Mutating a minibinder against a Bacteroides glycoside hydrolase

The target is a glycoside hydrolase from Bacteroides, possibly a single domain of it.

Target sequence: MKKILFLTFVALALTFMSCGDDDYTVDEAYEKAEITNVTVYNRAEGVMSDKTQIDSEAGTVTVTLKKGADITDLKMVATISTGATLTPGMAIGFQDYSTPRTYTVTSPGKTVVKQWTVTVIPAAN

Starting binder: NDEKERQELLKEMQQLEQEMQQELEEMAKKSPSMAAEMENKLKQLHILMNQPKNSVKQLRRILKQYQELKKEMDYFMSLQ

This is the structural model for those sequences.
């Protein structure tokens, strides 16, 4: 990390107050590694997800399937934090979700690296 | 200098954006769902590029994100 930006922010410190100072956080606002939505699709581009539940504290996504979905052959499309990367990526395409799958989301500056578990649940009755 | 570099960075990102928009049209023929998500990512980067307080260092970082998205799109299309 370059110290030059640090010195620039120190020079701009004329606007800060002591306790509770507003800091210069624009870059830090984009240092997030979240999954904010998941949809799963069949090979005909049909939406097979009925409900998506995201628990950011636990790093978990639970997808409840529609009736007739084949849990062994789903394409996941995930929305993640701006500029972050998902590993493995969505280009891998169709996967078997009968057991949970683990993903890593890495923030743009690589200062936040977060593991996520995607669990897919068959349709209720 | 900084202003010259700033303009070069913005121009390069705009060129990448044009290329990706064309690639999105082809992607949508193969996978509308993937194209919609890749377009969402590109729109998010466009918002970052246009932030008024971007330093040159921040623009270099955003350019890398444009390049990474382009690589992801190219990789997806190569598998189709």

All structures and binding outcomes here were predicted by computation, not measured.

In round 1, S33->N + Q44->I ranked far worse than the starting binder. Both sites lay in the binder's second helix, where S33 had hydrogen-bonded to target E45 and K75, and Q44 to target T82. Isoleucine has no polar side-chain atoms to keep such a bond, but the variant could not be placed reliably, and neither mutation could be singled out.

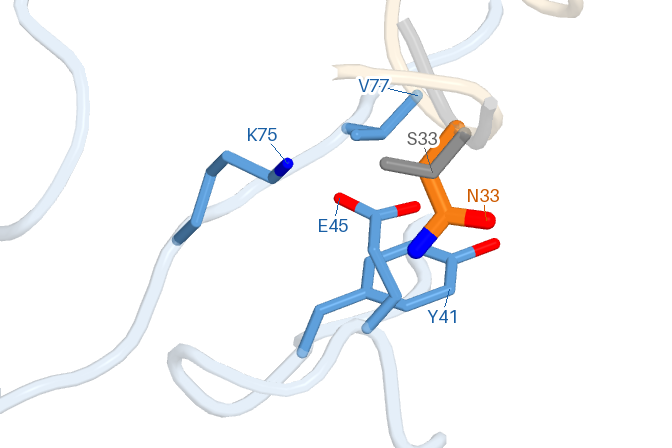
S33->N overlaid on the earlier pose near target Y41, E45 and K75, with the old side chain gray, the new one orange and target residues blue. Only one of the repeated predictions is pictured each time, with dashes for its possible hydrogen bonds; a bond that most other predictions lack is treated as absent in the text.

Round 2 tried N40->Q, and computed binding went down sharply. N40, also in the second helix, had only grazed target T79. That faint contact did not explain why a slightly longer amide left the binder's position uncertain.

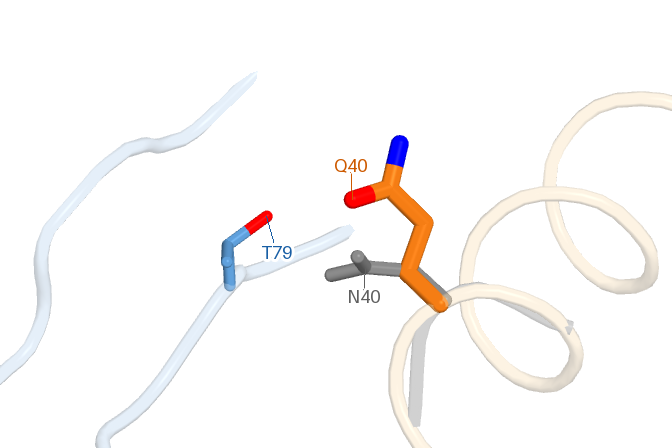
N40->Q overlaid on the earlier pose near target T79.

K57->M + Q58->M, in round 3, was predicted to destabilize the complex. In the third helix, binder position 57 had no lasting contact before or after, while M58 lay against target V26, D27 and Y30, where Q58 had only brushed D27. Losing a positive charge near this acidic stretch may have outweighed the added packing.

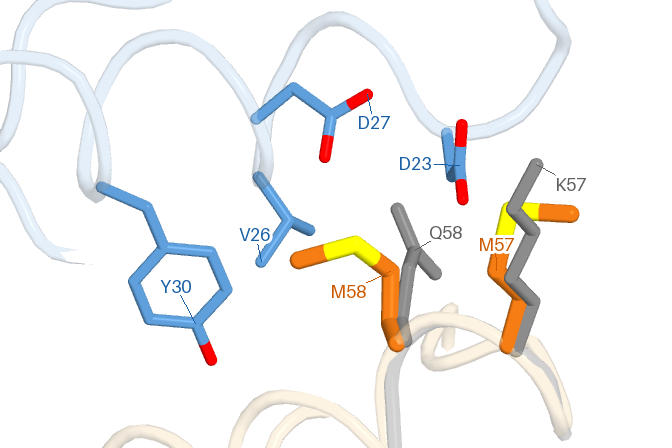
Q58->M and K57->M near target D23, V26, D27 and Y30, with the old binder overlaid on the new pose.

Round 4 made S33->K alone, which ranked far worse and gave no dependable binding mode. The serine had nestled against target Y41 while bonding to E45 and K75. Lysine was probably too long for that spot, and its charge would be unwelcome beside target K75.

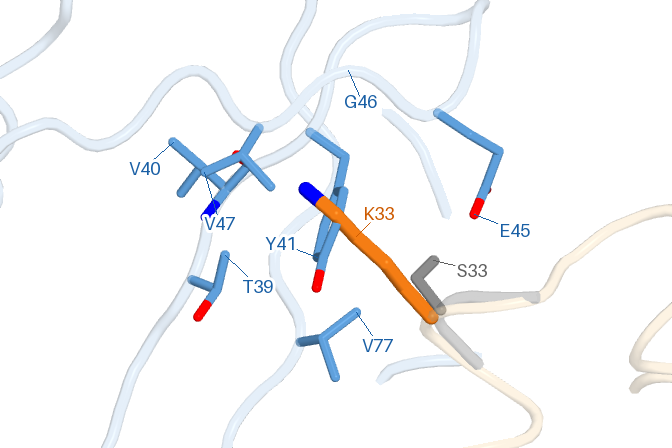
S33->K overlaid on the earlier pose near target Y41, E45 and V77.

With M27->I + E37->P + E68->N in round 5, computed binding fell steeply and the pose became unreliable. Of these binder residues, only E37 had made steady contact, lying across target strand residues V77 and T79 and hydrogen-bonding to T79. Proline would forfeit that bond and could kink the second helix, making it the likeliest cause.

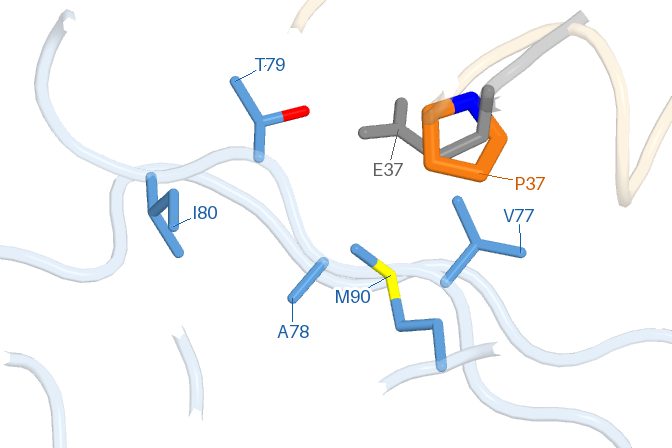
E37->P near target V77, A78 and T79.

Round 6 combined S31->T + K41->P + L45->S and was predicted to destabilize the complex greatly. The binder shifted, and its loop residue 31 merely touched target E45, where serine had hydrogen-bonded to E45 and K75. Binder K41 had skimmed target M90, and neither P41 nor S45 held a contact. Proline and serine may also have weakened the second helix.

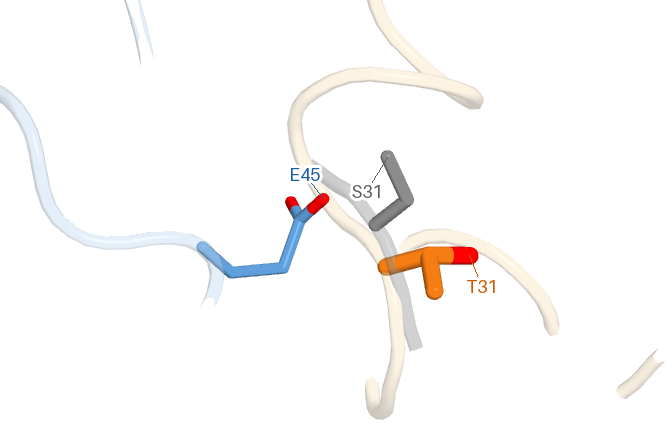
S31->T near target E45, with the old binder overlaid on the new pose.

N40->S ranked far worse in round 7, again without a trustworthy pose. Both lengthening and shortening this binder side chain had now been costly, for reasons its slight contact with target T79 did not reveal.

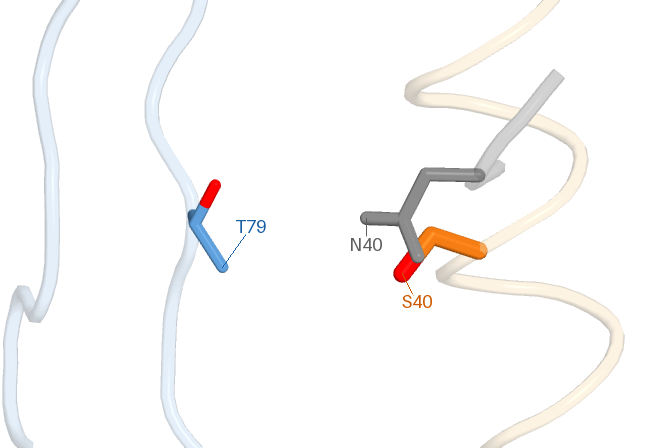
N40->S near target T79.

In round 8, S31->N + Q44->M + L45->H sent computed binding far down, and no clear pose emerged. Binder L45 had had no steady partner, but S31 had bonded to target E45 and K75, and Q44 to T82. Disturbing both polar sites together may have been responsible.

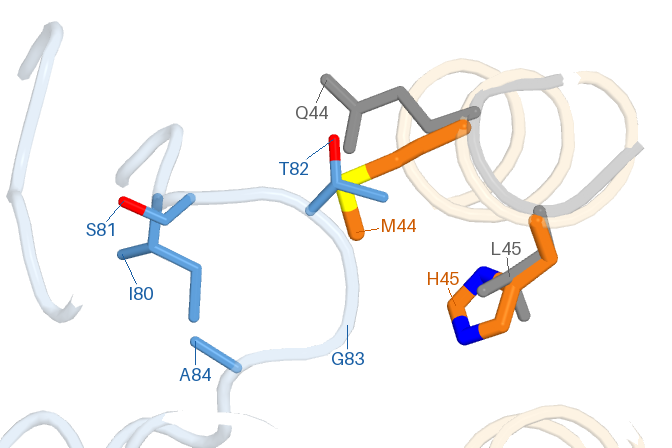
Q44->M and L45->H overlaid on the earlier pose near target S81, T82 and G83.

Round 9, L45->M + Y75->K, ranked worse. Binder M45 stayed clear of the target, and Q51 gained a hydrogen bond to target Y30. In the third helix, lysine still reached target A91, but probably covered this small nonpolar residue less well than the tyrosine ring had.

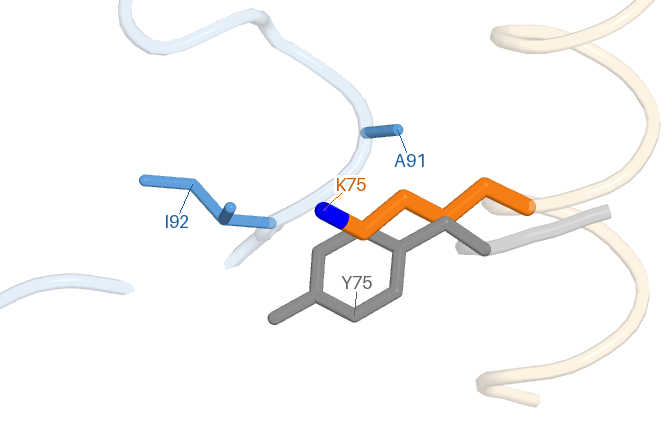
Y75->K near target A91 and I92.

For S31->Q + Q44->R in round 10, computed binding was essentially unchanged. The binder adopted a different pose, with Q31 off the target. R44 left target T82 for G83 and P108, bonding to the P108 backbone but approaching the like-charged K110. New contacts apparently offset lost ones, and the starting binder remained the running best.

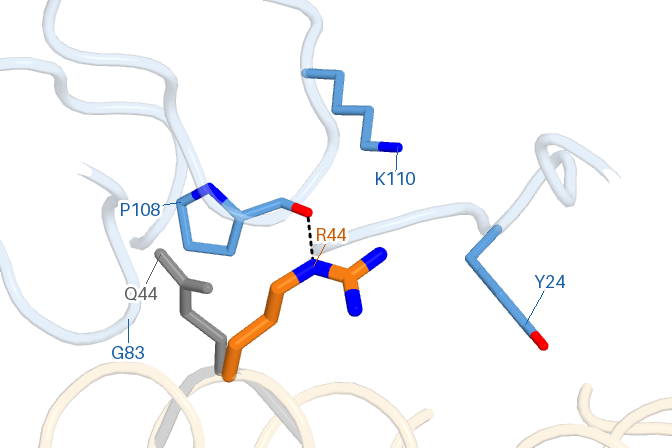
Q44->R near target G83, P108 and K110, with the old binder overlaid on the new pose.

Round 11 brought L24->M + S33->N + N40->Q, predicted to destabilize the complex severely. Its placement was uncertain. Binder L24, in the first helix, had made no steady contact, whereas N40->Q had been costly alone and S33->N again enlarged the serine beside target Y41 and E45.

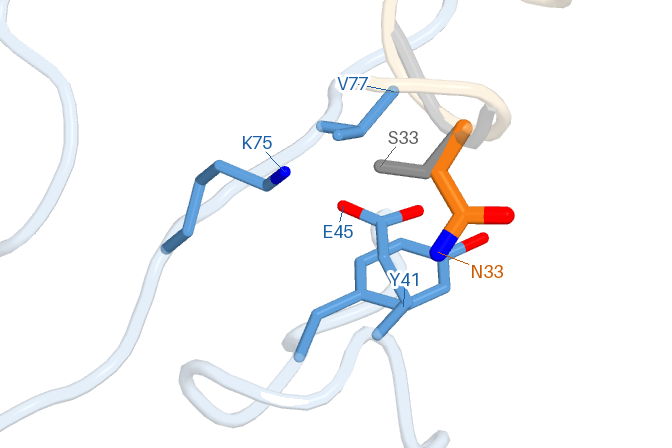
S33->N overlaid on the earlier pose near target Y41, E45 and K75.

P32->S + K57->P ranked far worse in round 12 and yielded no credible pose. Binder P32 had rested on target E45 at the start of the second helix, where proline fits naturally. K57 had had no stable partner, but a proline there might have strained the third helix.

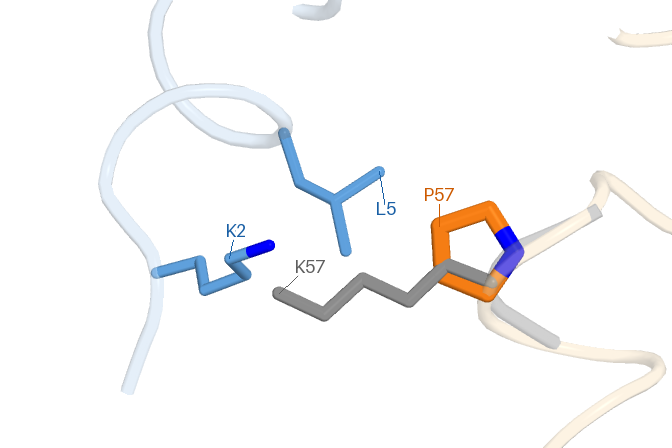
K57->P overlaid on the earlier pose near target K2 and L5.

In round 13, Q51->R made computed binding go up. Glutamine, in the binder loop before the third helix, had only grazed target Y30, whereas arginine formed a salt bridge with target D27. A long, positive side chain evidently suited this acidic region, and the variant became the running best.

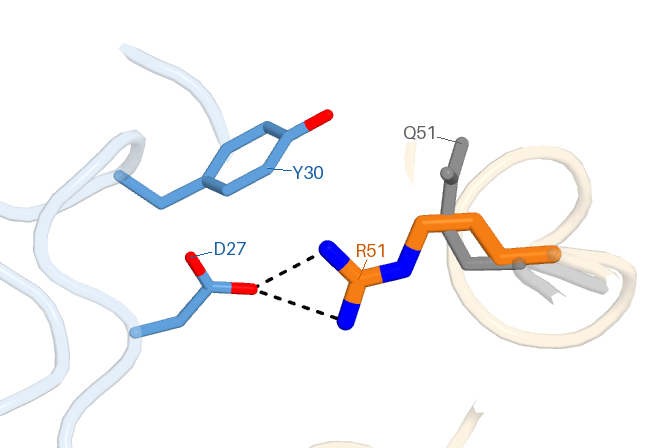
Q51->R near target D27 and Y30.

Round 14 added P32->H + R61->V, which ranked far worse than the new running best. Binder H32 made a backbone hydrogen bond with target E45 in place of proline's packing. R61, in the third helix, had been bonding to the target T25 backbone, while the short valine scarcely reached P108. Gains elsewhere, including binder Q58 bonding to T25, did not compensate.

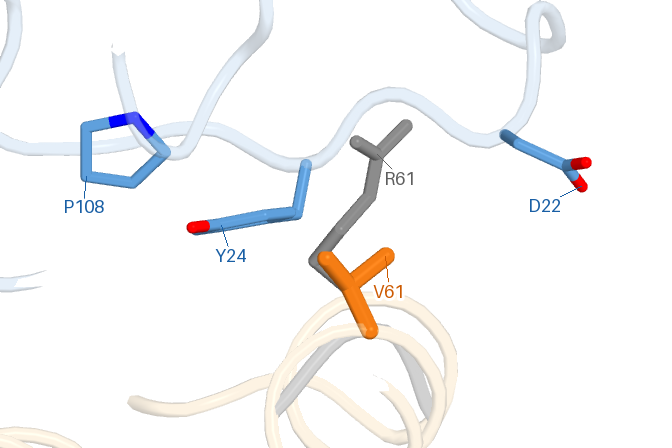
R61->V near target D22, Y24 and P108, with the old binder overlaid on the new pose.

K41->Q + R61->F, in round 15, was predicted to stabilize the complex. Binder Q41 made no steady contact, but F61 traded arginine's hydrogen bond for broad packing against target Y24, T25, V26, P108 and G109. The ring probably filled space that valine could not, though it was never tested alone. Binder E37 also gained target A78, and K57 met Y24 and T25. Both mutations joined R51 in the running best.

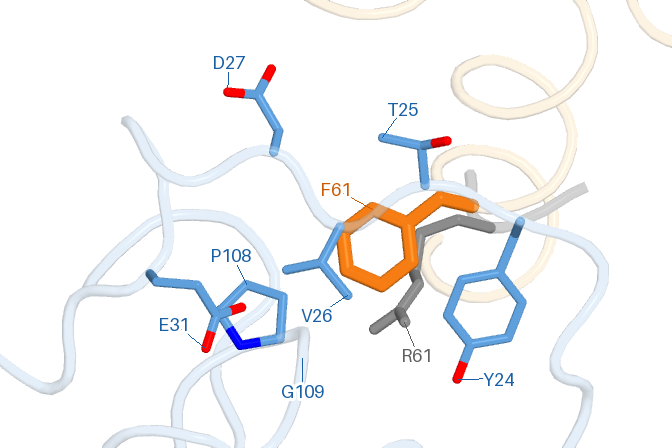
R61->F near target Y24, T25, V26, P108 and G109.

Round 16 tried F61->Y + K64->R + Y75->H and ranked about the same. Binder Y61 kept most of the ring's packing and hydrogen-bonded to target E31 and the D27 backbone. R64 added a salt bridge to target D21, H75 stayed on A91, and binder R60 lost D23. The new polar bonds may only have repaid the cost of shedding water, and none of these mutations was kept.

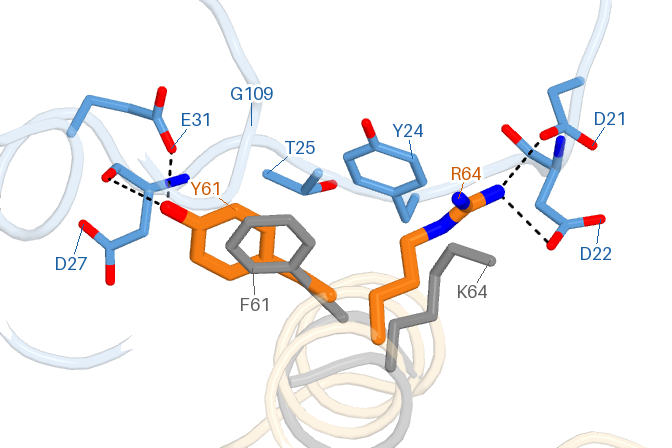
F61->Y and K64->R near target D21, Y24, D27 and E31.

In round 17, K64->I + Q65->M + E68->N raised computed binding. Along the binder's third helix, position 64 moved from target Y24 to Y30, and M65 extended glutamine's contact with P108 to A29, Y30 and G83. N68 bonded to the target G83 backbone and touched T85, where glutamate had held nothing. Binder R51 lost its bridge to D27 and L48 left Y30, while L45 gained T82. A more continuous nonpolar face plausibly helped, though the credit could not be divided, and all three mutations were kept.

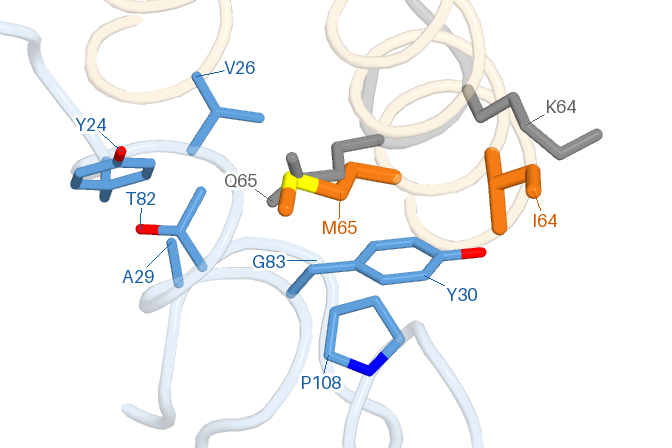
Q65->M and K64->I near target A29, Y30, G83 and P108.

This variant was the best overall, with a confidently predicted interface, and it ranked far better than the start. It carried K41->Q + Q51->R + R61->F + K64->I + Q65->M + E68->N.

Final binder: NDEKERQELLKEMQQLEQEMQQELEEMAKKSPSMAAEMENQLKQLHILMNRPKNSVKQLRFILIMYQNLKKEMDYFMSLQ

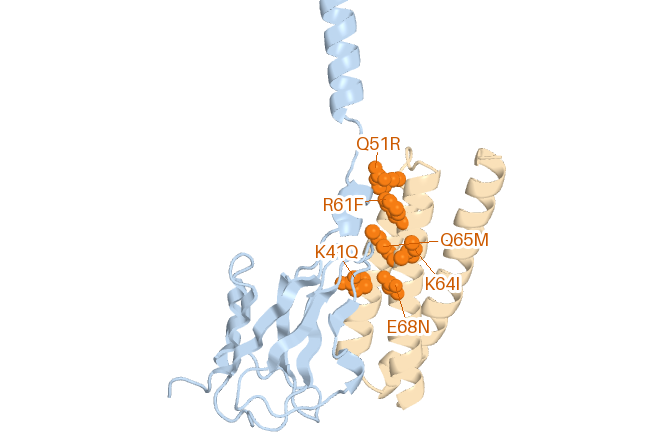
The final complex, with the target pale blue, the binder pale orange and side chains that differ from the start as orange spheres.

The predictions favor keeping binder P32 and the small, polar S33 against target E45, K75 and Y41, with E37 bonding to target T79. They also favor N40, although its contacts do not say why. In the final model, binder S31 bonded to target K75, Q41 to the I80 backbone and N68 to the G83 backbone, while M34, Y75, F76 and L79 covered target M90 and A91.

Around target V26, A29, Y30 and P108, the predictions favor an aromatic ring at binder position 61 and nonpolar side chains at 64 and 65. Arginine at binder position 51 suits the neighboring acidic residues and ended up paired with target D23. The predictions argue against enlarging binder S33 and, less firmly because the mutations came in groups, against new prolines within helices, valine at 61 and lysine at 75. Extra contacts alone did not guarantee better computed binding.